# Designing an antibody Fv against a carrier domain-containing protein

The target is a carrier domain-containing protein from the Rhizobium/Agrobacterium group.

Target sequence: MLDVRSIIRFSLEQSGLGPTRIAEVLAGSQMFGATGILNSLELVHFVARLSEELNIDVFTFMSDLDITSSTAFQSIDDLSRFIESKVNRAA

Starting Fv, numbered sequentially along each chain: VH: EVKLEESGGGLVQPGGSMKLSCAASGFTFSDYAMNWVRQSPEKGLEWVAEIRSKAQNYAIYYAESVKERFTILRDDSKSSVYLQMNSLRAEDTGIYYCSRAIEIPEYGISLGMDVWGAGTTVTVSS VL: DIQMTQSPTSLSASVGETVTITCRTSENIFLFLTWYQQKQGKSPQVLVYNADNLGDGVPSRFSGSGSGTQYSLKINSLQPEDFGTYYCQHPGRYSTTFGGGTKLEIK

All structures and binding outcomes here are computed predictions, not laboratory measurements.

## CDR-H3 and the light-chain loops

Problem: VH Y107 touches target A48 and R49 and hydrogen-bonds to E52, VH I109 meets target V58 and F59, and VL F30 sits among target L43, V44, M62, L65 and I67. Do VH Y107F, VH I109Y and VL F30P disrupt association?

Solution: Yes, predicted association is severely disrupted, with no reliable pose. Any of the substitutions could be responsible. The starting design stays.

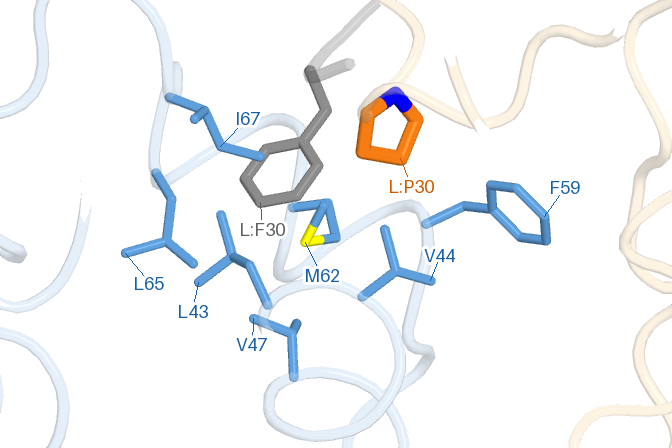
VL F30P, with the old side chain gray, the new one orange, and target residues including V44 and M62 blue. Only one of the repeated predictions is pictured each time, with dashes for its possible hydrogen bonds; some don't hold up in repeat predictions, and the text doesn't count them.

Problem: VL F30 occupies that hydrophobic patch, while VL R93 forms a salt bridge with target D57 and rests on F59. What do VL F30W and R93T mean for engagement?

Solution: Probably much weaker engagement, so both are dropped. No dependable pose emerges; the larger ring or the lost charge may be to blame.

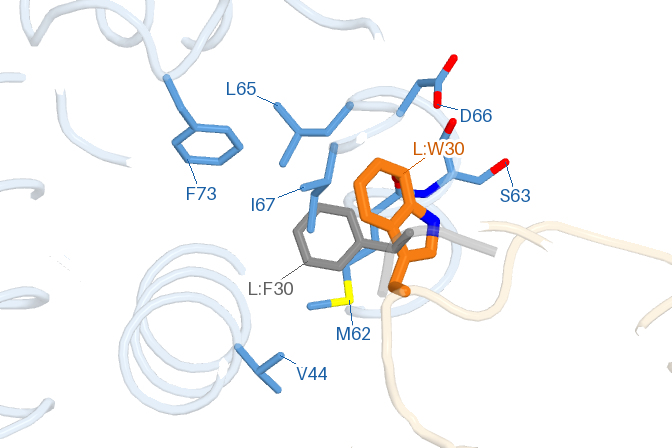
VL F30W near target V44, M62 and I67.

Problem: VH Y107 bonds to target E52, VL N28 touches target D66 and bonds to the S63 backbone, and VL F32 covers target V44 and M62. Would VH Y107L with VL N28T and F32W bind any differently?

Solution: Yes, far more weakly in the prediction, and the set is discarded. The placement is too uncertain to suggest a cause.

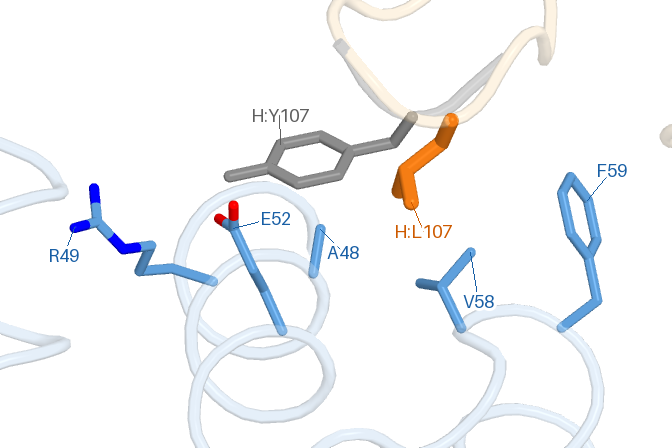
VH Y107L, overlaid on the earlier pose beside target A48, R49 and E52.

Problem: VH I109 lies against target V58 and F59. Is VH I109L a help, a hindrance or neither?

Solution: Neither, really, for predicted binding, so isoleucine stays. Leucine reaches the same residues, probably because it is equally large and hydrophobic.

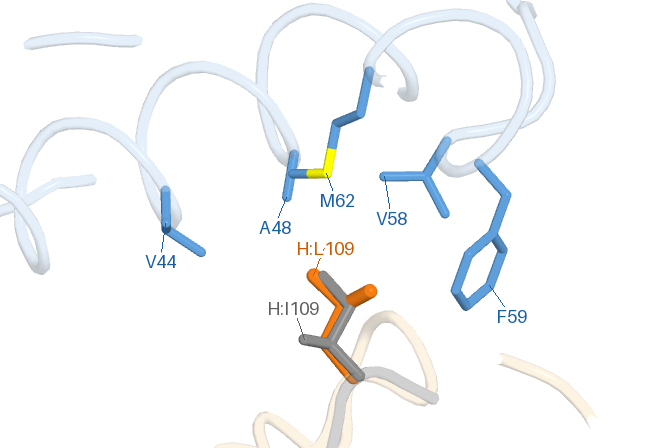
VH I109L beside target V58 and F59.

Problem: VH Y107 spans target A48, R49 and E52. Does VH Y107L alone strengthen or weaken the complex?

Solution: It greatly weakens the modelled complex, leaving no trustworthy pose, and tyrosine stays. Leucine lacks both the broad ring and the hydroxyl, and either may matter.

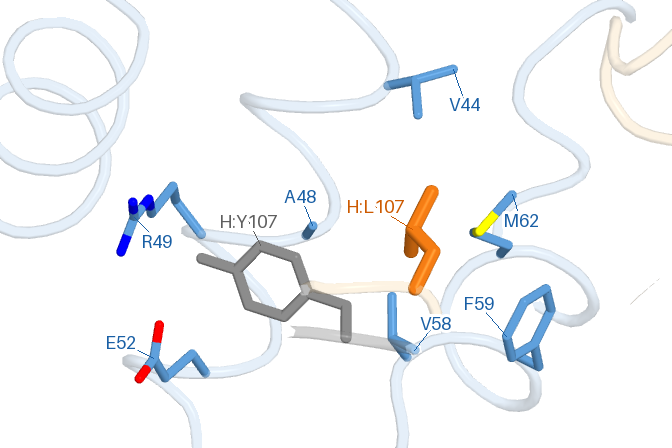
VH Y107L near target A48, R49 and E52.

## CDR-H2 and CDR-H3

Problem: VH S53 has no consistent target contact. Does VH S53N disrupt association?

Solution: Yes, predicted association suffers, so serine is kept. The pose becomes uncertain, which the contacts do not explain.

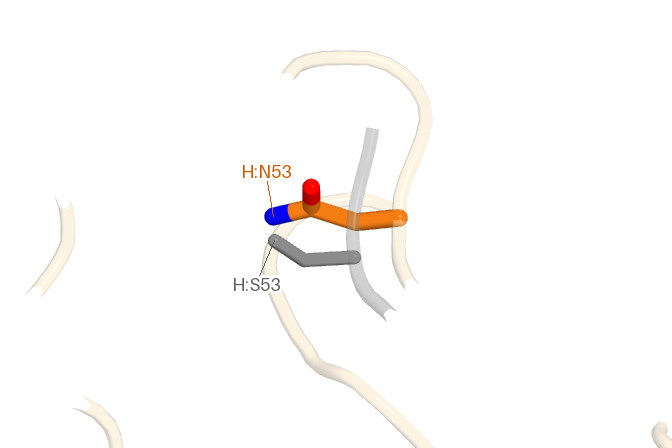
VH S53N, overlaid on the earlier pose with no target residue nearby.

Problem: VH Y107 reaches target A48, R49 and E52, and VH I109 touches target V58 and F59. What follows for engagement from VH Y107V and I109V?

Solution: Probably weaker engagement, and neither is retained. VH V107 shifts to target V58, F59 and M62, while VH V109 keeps only F59. Losing the hydrogen bond to target E52 plausibly contributes.

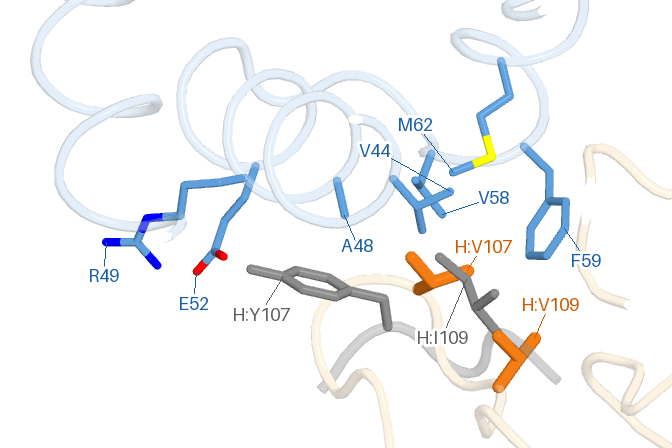
VH Y107V and I109V near target E52, V58, F59 and M62.

Problem: Would VH I109V alone, shortening the side chain against target V58 and F59, bind any differently from the best design so far?

Solution: Yes, it is predicted to bind far more weakly, without a settled pose, and is dropped. Valine may be too short where leucine suffices, though the contacts leave unexplained why the double valine variant suffers less.

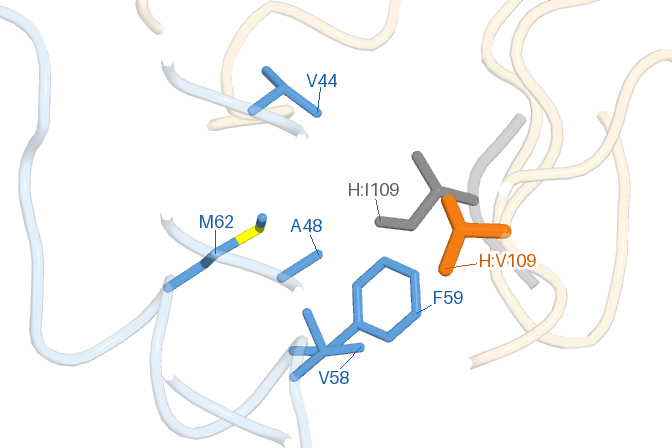
VH I109V beside target V58 and F59.

## Around target S40, E52 and D57

Problem: VL L31 touches target F32, S40 and I67. Does VL L31P help, hinder or do neither?

Solution: Neither, by the prediction, and leucine remains. Proline meets target V44 instead, and VL N28 trades its hydrogen bond from target S63 to D66. The gains and losses may cancel.

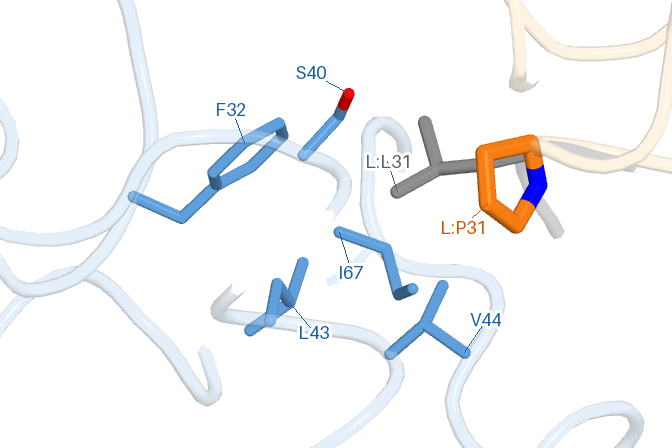
VL L31P among target F32, S40, V44 and I67.

Problem: VH Y107 hydrogen-bonds to target E52, and VL N53 to target S40. Do VH Y107F and VL N53L strengthen or weaken the complex?

Solution: They sharply weaken the computed complex, which has no clear pose, and are rejected. Both remove hydrogen-bonding groups, so this trial cannot single out the tyrosine hydroxyl.

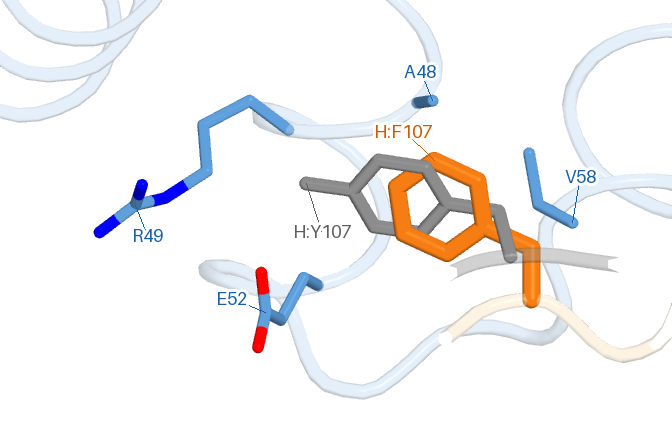
VH Y107F, overlaid on the earlier pose near target A48, R49 and E52.

Problem: VL R93 pairs with target D57 and leans on F59. Does VL R93Q disrupt association?

Solution: Yes, predicted association is badly disrupted, and arginine stays. No reliable pose remains, plausibly because neutral, shorter glutamine cannot replace the salt bridge.

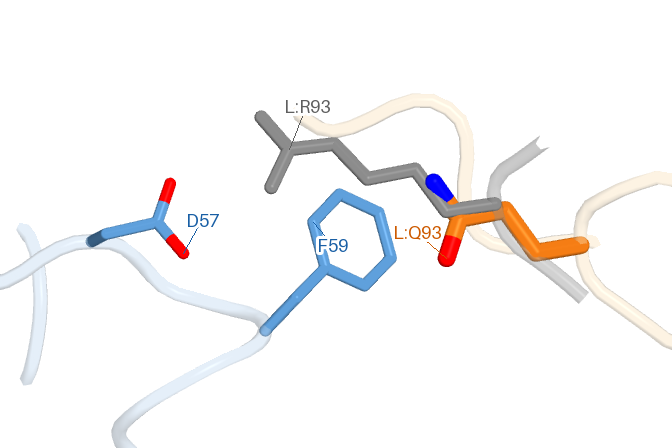
VL R93Q beside target D57 and F59.

## CDR-L1, CDR-L2 and the heavy-chain periphery

Problem: VL N28 contacts target S63 and D66, VL I29 has no stable target contact, and VL D52 hydrogen-bonds to target S40. How do VL N28G, I29V and D52F affect engagement?

Solution: Probably stronger engagement, making this the best design so far. VL G28 only grazes target D66, while the backbone of VL V29 hydrogen-bonds to it. VL F52 settles against target F32 and S40. Glycine may let the loop adjust, and phenylalanine may suit its aromatic neighbor better than aspartate does, but their contributions cannot be separated.

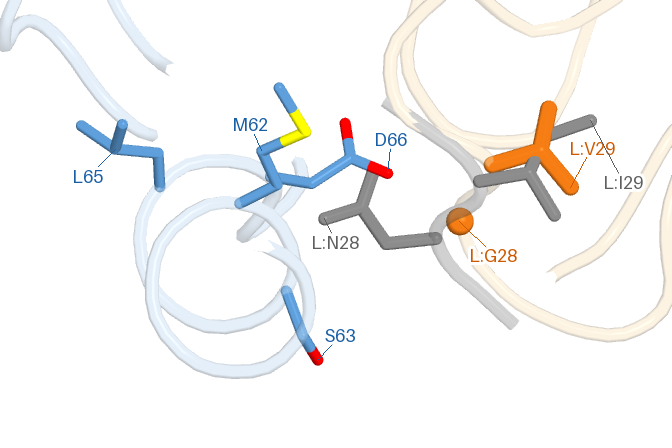
VL N28G and I29V near target S63 and D66.

Problem: VH L111 brushes target L41. VL F30 now meets target V47, M62, D66 and F73, with a backbone hydrogen bond to D66. Would VH L111V and VL F30L change binding?

Solution: Yes, expected binding is far weaker, the pose is unresolved, and both are dropped. Leucine may fill the patch less well than phenylalanine, although the VH substitution could also matter.

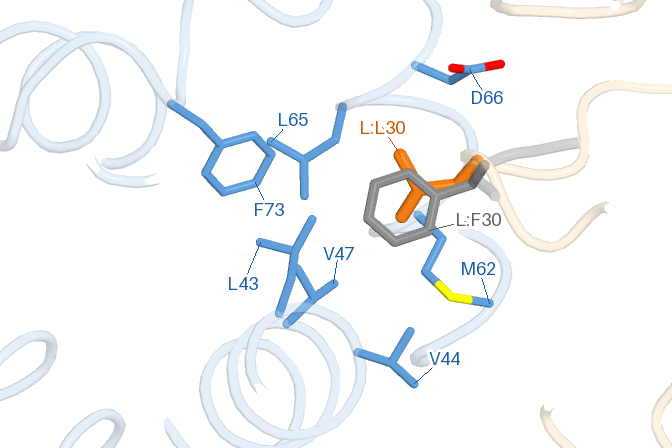
VL F30L among target V47, M62, D66 and F73.

Problem: VH G108 skims target F59, and VL L31 rests on target F32. Are VH G108K and VL L31Y a help, a hindrance or neither?

Solution: A hindrance to predicted binding, so neither is kept. Lysine still hardly reaches target F59, while tyrosine touches target F32 and L43. The added contact does not explain the decline; losing glycine's flexibility might.

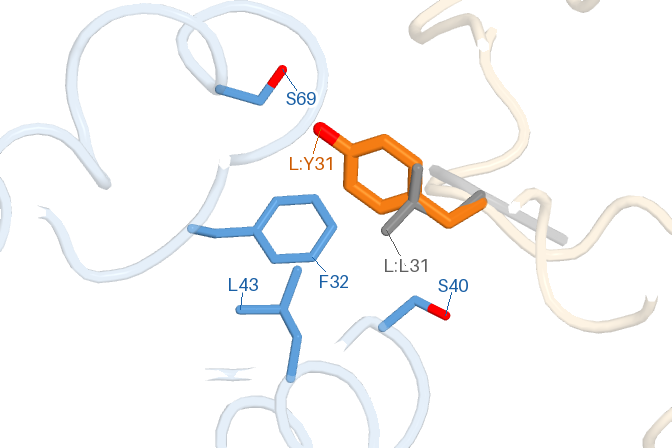
VL L31Y near target F32, S40 and L43.

Problem: VH Y32 makes no lasting contact with the target. Does VH Y32Q strengthen or weaken the complex?

Solution: It strengthens the modelled complex and is carried forward. Glutamine makes no lasting contact either, so the interface offers no explanation.

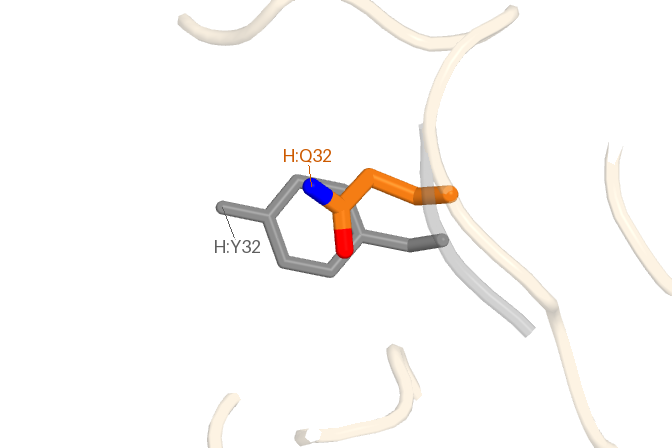
VH Y32Q, with no target residue close enough to show.

Problem: VL L33 has no regular target contact, and VL N53 hydrogen-bonds to target S40. Do VL L33M and N53I disrupt association?

Solution: No, predicted association is promoted, and both are kept. VL I53 lies against target N39 and L41, while VL M33 still lacks a steady contact. Hydrophobic packing may outweigh the lost hydrogen bond, though methionine could contribute indirectly.

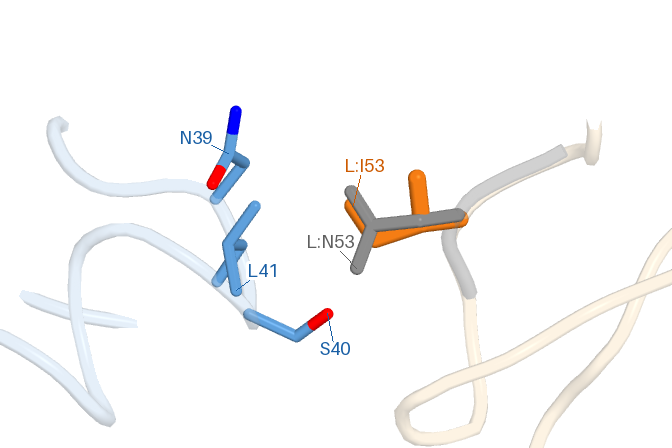
VL N53I beside target N39, S40 and L41.

## What this target wants from a binder

The overall best design carries VH Y32Q and VL N28G, I29V, L33M, D52F and N53I. It is predicted to bind far better than the start, with a confidently modelled interface.

Final sequence: VH: EVKLEESGGGLVQPGGSMKLSCAASGFTFSDQAMNWVRQSPEKGLEWVAEIRSKAQNYAIYYAESVKERFTILRDDSKSSVYLQMNSLRAEDTGIYYCSRAIEIPEYGISLGMDVWGAGTTVTVSS VL: DIQMTQSPTSLSASVGETVTITCRTSEGVFLFMTWYQQKQGKSPQVLVYNAFILGDGVPSRFSGSGSGTQYSLKINSLQPEDFGTYYCQHPGRYSTTFGGGTKLEIK

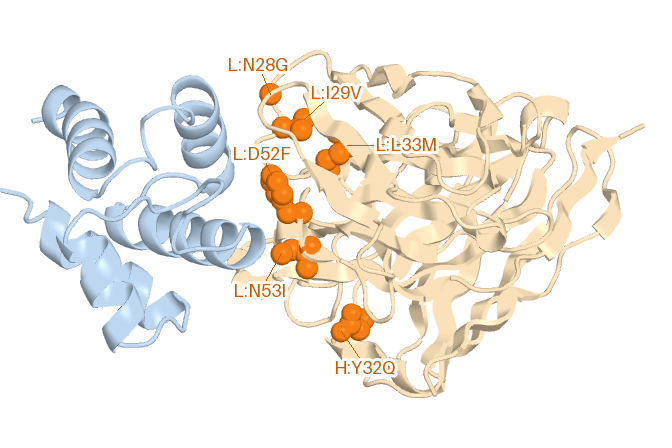
The final complex, with the target pale blue, the binder pale orange and side chains changed from the start as orange spheres.

The predictions favor a hydrophobic center flanked by polar anchors. Phenylalanines at VL 30 and 32 cover target V44 and M62. Every trial replacing either fares far worse, though always alongside other substitutions. VH 109 suits isoleucine or leucine against target F59. The best-supported anchors are tyrosine at VH 107, bonded to target E52, and arginine at VL 93, paired with target D57. VL N50 hydrogen-bonds to target S40 and VH I104 touches target H45, but neither position is tested.

At the edges, the predictions favor hydrophobic side chains at VL 52 and 53, facing target F32 and L41, and glycine and valine at VL 28 and 29, where the loop backbone meets target D66. These gains come from grouped substitutions, including VL L33M. Glutamine at VH 32 is favored on its own, for no visible reason.

The predictions argue against small aliphatic residues at VH 107, valine at VH 109, a neutral residue at VL 93, asparagine at VH 53, and the pairing of VH G108K with VL L31Y.